# Mutations of a nanobody against an archaeal DUF488 domain-containing protein

## Starting design

The target was a DUF488 domain-containing protein from Archaea; the chain modelled may be only one domain of it. The binder was a nanobody of 118 residues. Both chains are numbered sequentially from their first residue, so the nanobody numbers do not follow an antibody scheme.

Target sequence: MLKESYVAKLKTLPKNAIKIAVGYPSIFSPSNELLKQFNEIKNKLMKKGMAESEARKKAWQQTDFKQRYQKEINSKPDVITKLKEIKKLAEKEEVYLYCYCGKKPCHRFLLIDMIQKLKE

Starting design: QVQLVESGGGLVQAGGSLRLSCAASGSITYRNNMGWYRQAPGKERELVAAIESILGSAYYADSVKGRFTISRDNAKNTVYLQMNSLKPEDTAVYYCAAERYGGIFDYWGQGTQVTVSS

Here is the predicted structure of the unmutated complex.
Amino acid sequence: MLKESYVAKLKTLPKNAIKIAVGYPSIFSPSNELLKQFNEIKNKLMKKGMAESEARKKAWQQTDFKQRYQKEINSKPDVITKLKEIKKLAEKEEVYLYCYCGKKPCHRFLLIDMIQKLKE
Amino acid sequence: QVQLVESGGGLVQAGGSLRLSCAASGSITYRNNMGWYRQAPGKERELVAAIESILGSAYYADSVKGRFTISRDNAKNTVYLQMNSLKPEDTAVYYCAAERYGGIFDYWGQGTQVTVSS
């Protein structure tokens, strides 16, 4: 079973759950370039008075974050190999992919979707 | 009681190599994410390399990619940092660190000095 979590919730997970970091400093983190552009747009919108949740959604859309992140991951064969390993683990174990904070949208959800769609 | 003990620091000429070791004891084991940080005088502490506990995948700061290699010996509960092609800019105190919670390094060693002379 494959699920998501974040640091503040890790203590609430089952004792035998496998917990895999996907935020910095992880090979699954979005590139520094993508994160920089995302945060610049988000921060500008917040300075103009937009709520953070809405600013995140707009920055996600404006950077084309989903497509760019998926392209970054798909271009790295060593990372794809690790995604396949996660898929196999999740067939027999409770596996949680986690980041530092629980904010949405986030790449941890893209990773879960990509793993679930992988061919064996 | 958690202990992280670094070793292998020293003085080396530019272009040289050093291998740092970090022995973990107590509740920190090969099942914890571990990493190496460094801090030069007057600068903020920065990540150098990290090794993920489940998949064994390694992350590197851009400044050290291709020159440094992080590895782990699970039987000895020890993490290594092989540092090749050293530069004066690599001069710093190097700290071993371990995560109990992802993304937060809760445990730190005392540090080992690395000095790279030109």
């Amino acid at each position: 079973m494959l699920k998501e979590s974040y640091v503040a919730k890790l203590k609430t997970l089952p004792k035998n759950a496998i917990k895999i970091a996907v935020g910095y400093p992880s090979i699954f983190s979005p590139s520094n370039e993508l994160l920089k552009q995302f945060n610049e747009i988000k921060n500008k919108l917040m300075k103009k008075g937009m709520a953070e949740s809405e600013a995140r959604k707009k920055a996600w859309q404006q950077t084309d974050f989903k497509q760019r992140y998926q392209k970054e991951i798909n271009s790295k064969p060593d990372v794809i190999t690790k995604l396949k390993e996660i898929k196999k683990l999740a067939e027999k174990e409770e596996v949680y992919l986690y980041c530092y904070c629980g904010k949405k949208p986030c790449h941890r959800f893209l990773l879960i979707d990509m793993i679930q769609k992988l061919k064996e | 009681q958690v202990q992280l003990v670094e070793s292998g620091g020293g003085l080396v000429q530019a272009g040289g190599s050093l291998r740092l070791s970090c022995a973990a004891s107590g509740s920190i084991t090969y099942r914890n994410n571990m990493g190496w940080y460094r801090q030069a005088p007057g600068k903020e502490r920065e990540l150098v390399a990290a090794i993920e506990s489940i998949l064994g995948s390694a992350y590197y700061a851009d400044s050290v990619k291709g020159r440094f290699t992080i590895s782990r010996d699970n039987a000895k509960n020890t993490v290594y940092l092989q540092m090749n092609s050293l530069k004066p800019e690599d001069t710093a105190v190097y700290y071993c660190a371990a995560e109990r919670y992802g993304g937060i390094f809760d445990y730190w060693g005392q540090g080992t000095q690395v000095t790279v002379s030109s």

In the starting model, CDR2 carried most of the interface. Binder L55 was packed among the target's I20, F28, K82 and I86, and its backbone also hydrogen-bonded to K82. Next to it, I54 lay against strand residues I18 and I20, and S57 against I27. Y59 covered the loop residues Y24, P25 and S26, with help from A50 and the framework residue L47. CDR3 added Y101 against K11, I104 against Y100, and a hydrogen bond from the backbone of G102 to Y98.

No binding was measured here: a structure prediction model supplied the complexes, and its own rating of each interface settled how every mutant was judged. Each mutant was compared with the working design, meaning the best one found up to that point.

## 1. L55E

The L55E mutation exchanged a leucine in CDR2 for glutamate, and the mutant was predicted to diminish binding severely. The working design stayed as it was. L55 had filled a largely nonpolar site formed by the target's I20, F28 and I86, with K82 alongside. With E55 the model no longer settled on a placement, so no replacement contacts could be read. A likely reason is that a charged carboxylate is poorly suited to such greasy surroundings, even with a lysine nearby.

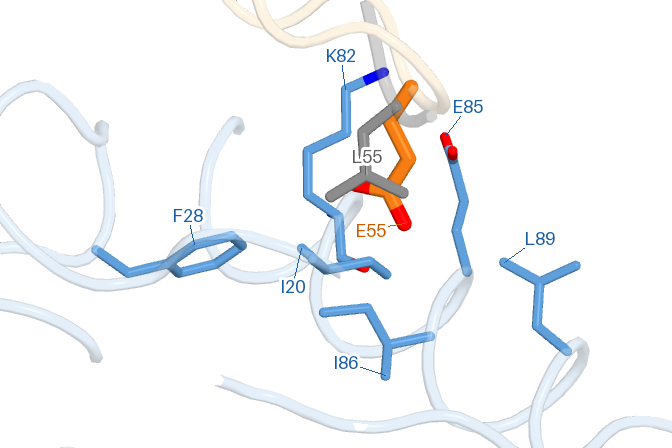
L55E, with the old side chain in gray, the new one in orange and target residues including I20, F28, K82 and I86 in blue, the mutant being laid onto the earlier design's pose. Each close-up shows one of several predicted models, with close polar atoms joined by dashes; a bond that most other predictions lack is treated as absent in the text.

## 2. A58G

A58G removed a methyl group near the end of CDR2. This mutant was predicted to boost binding, and the mutation was carried forward. Before and after the change, residue 58 made only a marginal contact with the target's I27. The contacts therefore do not explain the gain. Glycine is smaller and more flexible than alanine, but nothing in the model shows that either property was responsible.

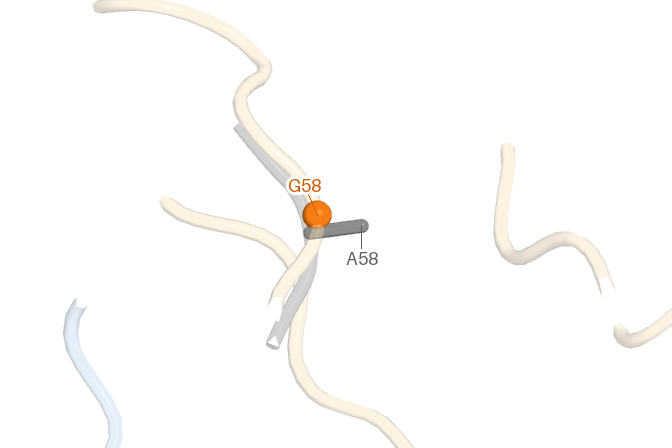
A58G, at a position with no target residue close enough to be drawn.

## 3. N33D

In CDR1, N33D replaced a neutral amide with a negatively charged carboxylate of nearly the same size. The mutant was expected to reduce affinity by a large margin, so the working design kept N33. That asparagine had touched the target's A21 and Y98 only lightly. The model gave no dependable placement for the D33 version, and such slight earlier contacts do not account for so large a drop.

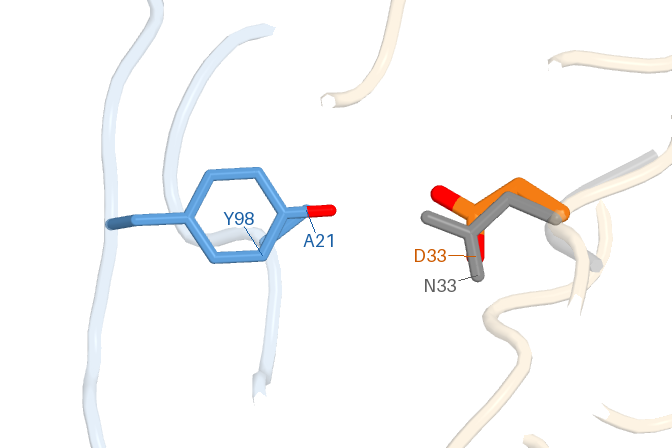
N33D near the target's A21 and Y98, with the mutant laid onto the earlier design's pose.

## 4. N33S + Y101W + G102A

This mutant combined N33S in CDR1 with Y101W and G102A in CDR3. Together they were predicted to diminish binding strongly, and none was kept. In the working design, N33 brushed A21 and Y98 of the target, Y101 lightly met L10 and Y98, and the backbone of G102 hydrogen-bonded to Y98. None of these contacts could be traced in the mutant, whose pose was unreliable. The tryptophan and the alanine both added bulk around Y98, which may have disturbed the fit, but the three mutations were not separated and the blame cannot be assigned.

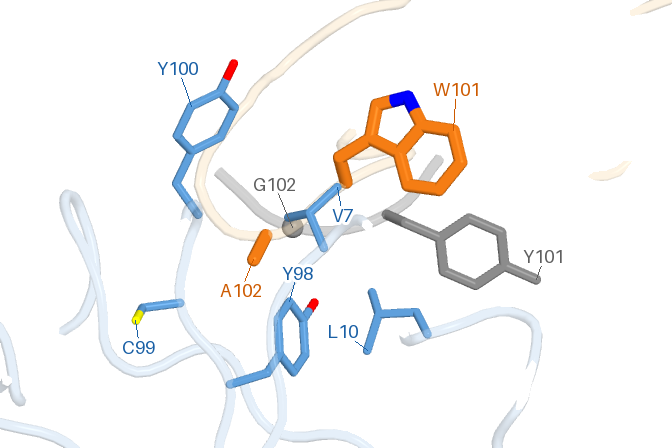
Y101W and G102A in CDR3, near target residues including L10, Y98 and Y100.

## 5. E99K

E99K reversed the charge at the start of CDR3, from negative to positive. The mutant was expected to enhance affinity, and K99 joined the working design. E99 had grazed the target's Y98, whereas K99 grazed P25 instead. Neither contact was substantial, and no salt bridge appeared with the new lysine. The improvement is thus predicted but not explained by the contacts.

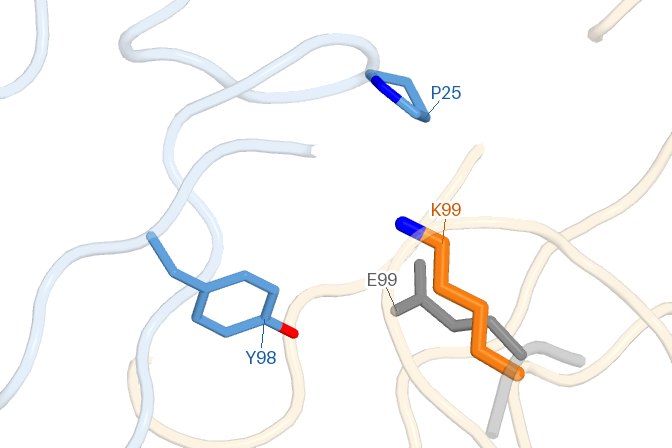
E99K, with the target's P25 and Y98.

## 6. Y101E

Y101E put a negative charge in place of an aromatic ring in CDR3. The mutant was predicted to leave binding essentially unchanged, so Y101 was retained. The tyrosine had made only a slight contact with the target's V7. E101 turned to K19, packing against it and forming a salt bridge, as expected for opposite charges. That visible gain brought no predicted benefit; perhaps the new attraction did little more than offset what the tyrosine had provided.

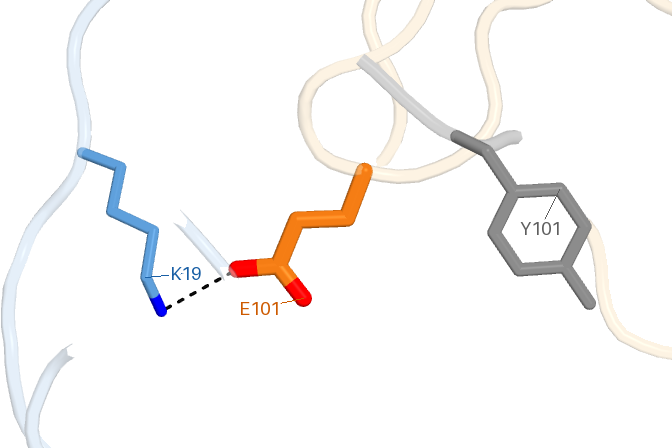
Y101E beside the target's K19, with the old binder laid onto the new pose.

## 7. Y30S + N33D + S53G

Here Y30S and N33D in CDR1 were joined by S53G in CDR2. The combination was predicted to boost binding, and all three mutations were carried forward. Positions 30 and 53 had no lasting contact with the target before or after, while D33 kept the same light touch on A21 and Y98 that N33 had made. The clearer changes lay elsewhere: binder E52 now packed on I20, and the backbones of Y101 and G103 hydrogen-bonded to K19 and Y98 respectively.

N33D had been strongly unfavorable when tried alone, in a design that still had E99. Its acceptance here suggests that its effect depends on the surrounding sequence, though whether S30, G53 or the earlier K99 made the difference was not isolated.

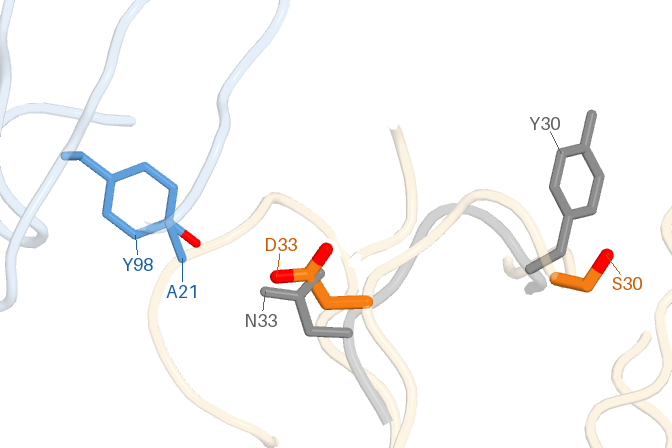
Y30S and N33D in CDR1, near the target's A21 and Y98.

## 8. R100S

R100S replaced a long, positively charged CDR3 side chain with a short polar one. Predicted binding was about level with that of the working design, which was left unaltered. Neither R100 nor S100 held a stable contact with the target. Around them, I104 gained packing on V7, while the backbone hydrogen bonds from Y101 to K19 and from G103 to Y98 disappeared. These shifts may have roughly cancelled out.

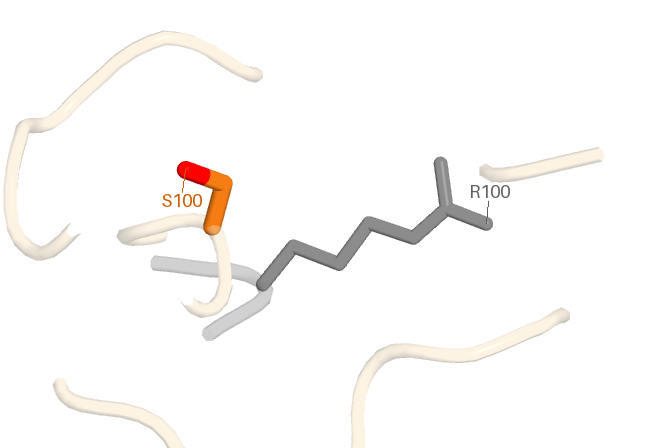
R100S, at a position with no target residue close enough to be drawn.

## 9. I54H

I54H introduced a polar, aromatic ring at a nonpolar CDR2 position. The mutant was expected to have much the same affinity, and I54 remained in place. The isoleucine had packed on both I18 and I20 of the target; H54 kept I18 but gave up I20. The hydrogen bond from the Y101 backbone to K19 was also lost. Since L55 and E52 of the working design also contacted I20, their presence may have softened the loss.

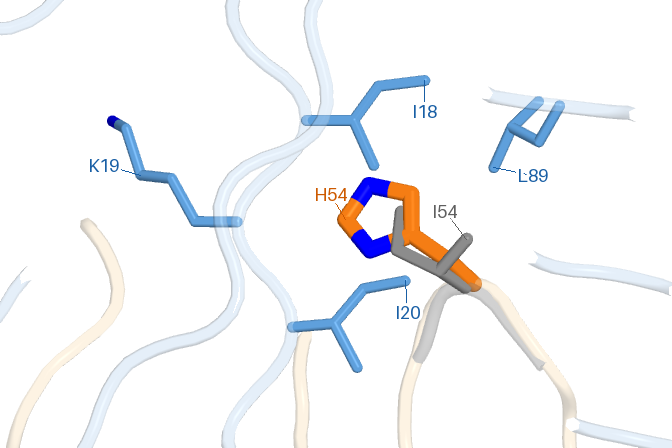
I54H, with target residues including I18 and I20.

## 10. L55Y

At the central CDR2 position, L55Y traded leucine for a larger aromatic residue bearing a hydroxyl group. The mutant was predicted to diminish binding drastically and was not adopted. L55 still occupied the site made by the target's I20, F28, K82 and I86, with its backbone bonded to K82. No trustworthy pose emerged for Y55. Tyrosine is largely aromatic, so polarity alone is a weak explanation; its greater size is the more likely problem in a site already filled by leucine.

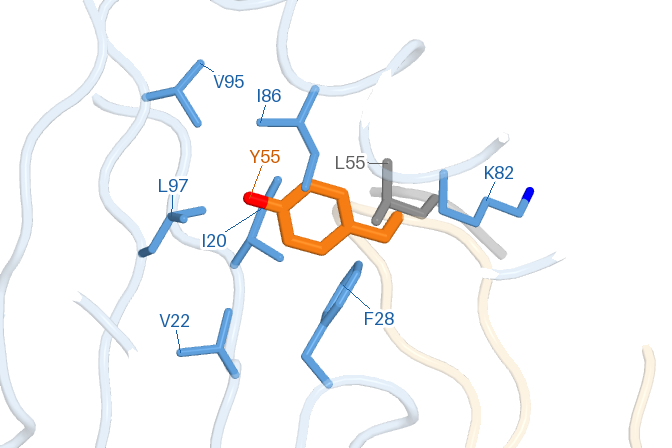
L55Y, with target residues including I20, F28, K82 and I86, the mutant being laid onto the earlier design's pose.

## 11. L55V + Y101G + G102I

This mutant shortened the central CDR2 side chain through L55V and altered CDR3 through Y101G and G102I. It was expected to reduce affinity, by a clear but not extreme amount, and the working design stood. V55 kept its backbone hydrogen bond to K82 and packed on that lysine, but lost I20, F28 and I86. G101 no longer had the backbone hydrogen bond to K19. In return, I102 packed on L10, K19 and Y98, where G102 had made only light contact. The smaller valine probably filled the CDR2 site less well, although the share owed to each mutation is unknown.

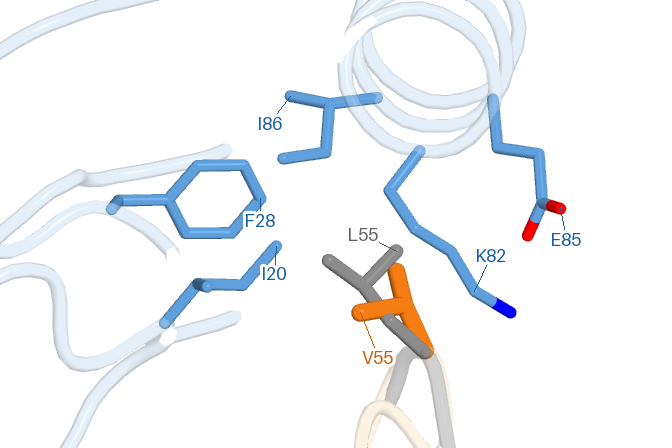
L55V, with target residues including I20, F28, K82 and I86.

## 12. D33E + E52Q + G103V

D33E lengthened an acidic side chain in CDR1, E52Q removed a charge in CDR2, and G103V added a branched side chain in CDR3. The mutant was predicted to diminish binding by a large amount, and all three mutations were dropped. Previously, D33 had lightly touched A21 and Y98, E52 had packed on I20, and the G103 backbone had hydrogen-bonded to Y98. No firm arrangement replaced these contacts. Added bulk at positions 33 and 103 could have disturbed the area around Y98, but the test did not separate the mutations.

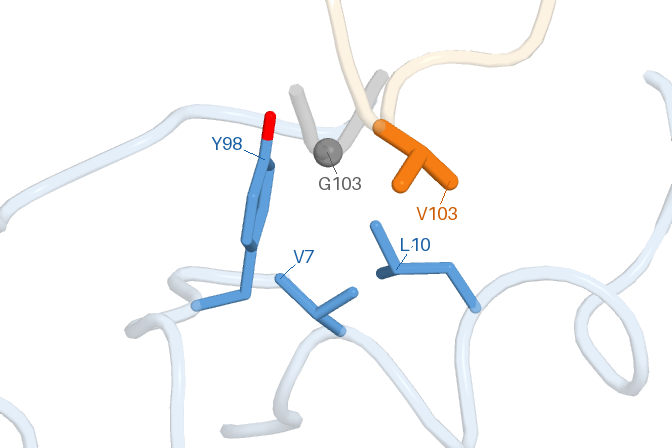
G103V, with the target's V7, L10 and Y98.

## 13. D33N

D33N restored the original asparagine while leaving the rest of the working design intact. The mutant was expected to reduce affinity, so D33 was kept. N33 did gain a hydrogen bond to the target's Y98, where D33 had made only a light contact. At the same time, CDR3 lost the backbone hydrogen bonds from Y101 to K19 and from G103 to Y98, along with the packing of I104 on Y100. Those combined losses may have outweighed the single new bond.

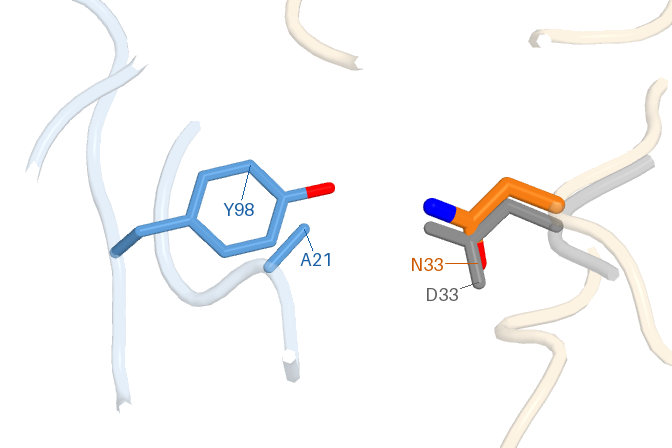
D33N, with the target's A21 and Y98.

## 14. L55H + S57M + Y101E

L55H and S57M changed two CDR2 contact positions, while Y101E returned to a CDR3 mutation tested earlier. The combination was predicted to diminish binding heavily, and the working design was unchanged. L55 had packed on I20, F28, K82 and I86, S57 on I27 and K82, and the Y101 backbone had bonded to K19. None of this could be followed in the mutant's uncertain pose. Y101E alone had been roughly neutral in an earlier background, which shifts suspicion toward the CDR2 changes without proving it. Histidine is more polar than leucine and may have suited the nonpolar site poorly.

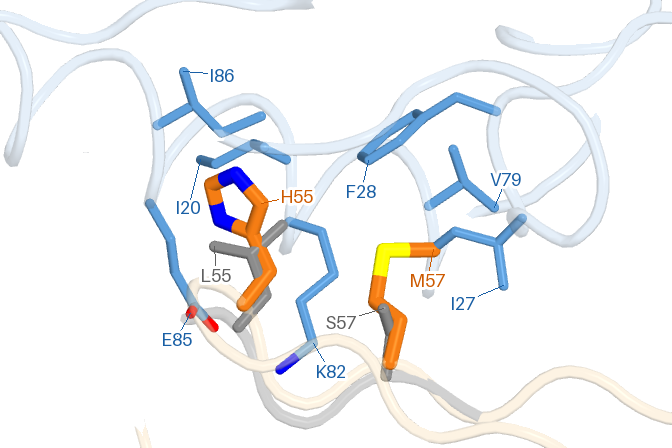
L55H and S57M, with target residues including I20, I27, F28 and K82, the mutant being laid onto the earlier design's pose.

## 15. Y59R

Y59R replaced an aromatic residue just after CDR2's glycine-rich end with a long, positively charged one. This mutant was expected to reduce affinity greatly, and Y59 was retained. The tyrosine had packed on the target's Y24, P25 and S26. The model could not place R59 with confidence. Arginine lacks the aromatic ring that can lie against tyrosine and proline, which probably explains at least part of the loss.

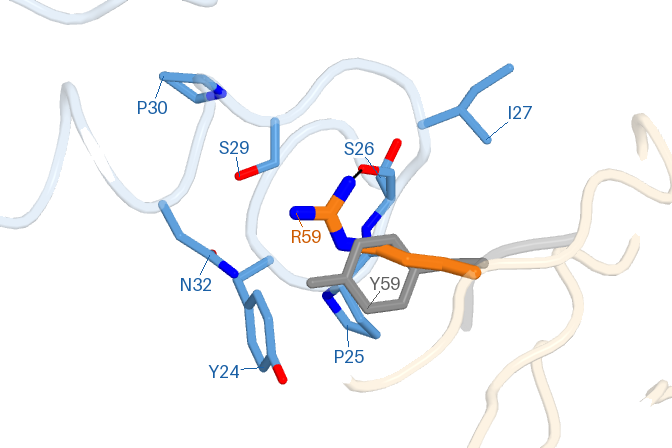
Y59R, with target residues including Y24, P25 and S26.

## 16. D33E + I54Y + L55Y

D33E was tested again, now with tyrosines at two neighboring CDR2 positions through I54Y and L55Y. The mutant was predicted to diminish binding severely, and none of its mutations was adopted. The working design had D33 lightly against A21 and Y98, I54 on I18 and I20, and L55 in its site around I20, F28, K82 and I86. The model offered no reliable substitute for these contacts. L55Y had already been strongly unfavorable alone, so it could account for the result; the effects of D33E and I54Y remain unresolved.

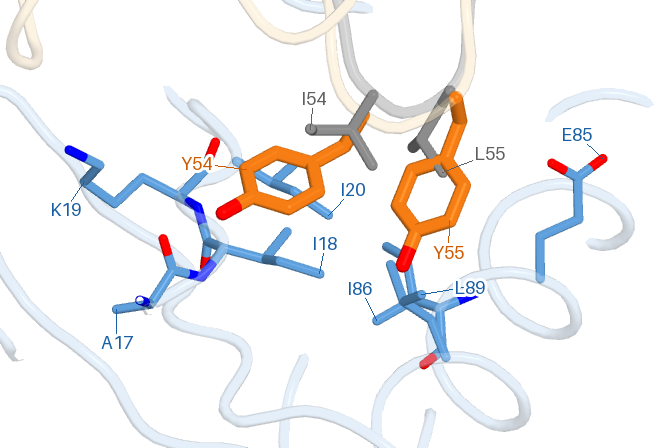
I54Y and L55Y, with target residues including I18, I20 and I86, the mutant being laid onto the earlier design's pose.

## Final design

The best design combined Y30S, N33D, S53G, A58G and E99K. Its binding was predicted to be far better than that of the starting nanobody, with a confidently modelled interface.

Final design: QVQLVESGGGLVQAGGSLRLSCAASGSITSRNDMGWYRQAPGKERELVAAIEGILGSGYYADSVKGRFTISRDNAKNTVYLQMNSLKPEDTAVYYCAAKRYGGIFDYWGQGTQVTVSS

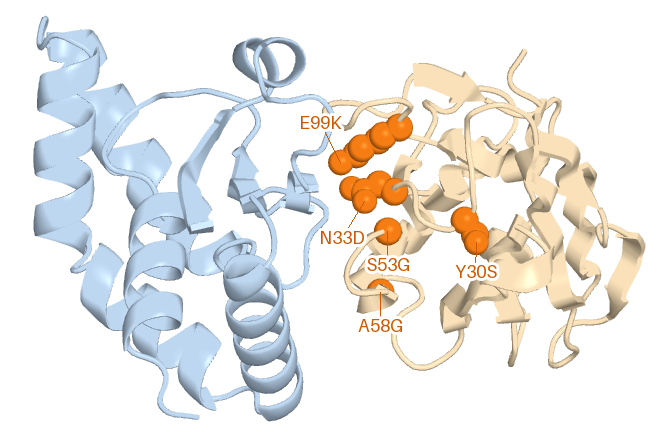
The whole final complex, with the target in pale blue, the binder in pale orange and the side chains that differ from the start as orange spheres.

## What this target wants from a binder

The predictions favor a nonpolar CDR2 centered on L55, set among the target's I20, F28, K82 and I86. Leucine was the best residue tried there. Glutamate and tyrosine each failed alone, while valine and histidine appeared only in unfavorable combinations. Charge, excess bulk and probably insufficient bulk are best avoided. Position 54 was more tolerant: isoleucine covered I18 and I20, but histidine was predicted to do about as well.

Y59 should stay aromatic against Y24, P25 and S26, since arginine was strongly unfavorable. L47 and A50 supported the same patch but were never varied. S57 lay against I27 and K82, and its replacement by methionine was tested only alongside other changes.

In CDR3, the modelled contacts favor keeping I104 against Y100 and backbone hydrogen bonds to K19 and Y98. Those bonds were not decisive alone, as R100S lost both without a predicted penalty. Bulkier residues at G102 and G103 appeared only in unfavorable combinations, so caution is sensible there. A salt bridge to K19 through E101 added no predicted advantage.

Aspartate at position 33 was favored over asparagine in the later design but not in the earlier one, so it should be judged together with its surroundings. G58 and K99 were each predicted to help without a clear contact to explain why. Such positions at the edge of an interface merit testing, even when the model shows little touching them.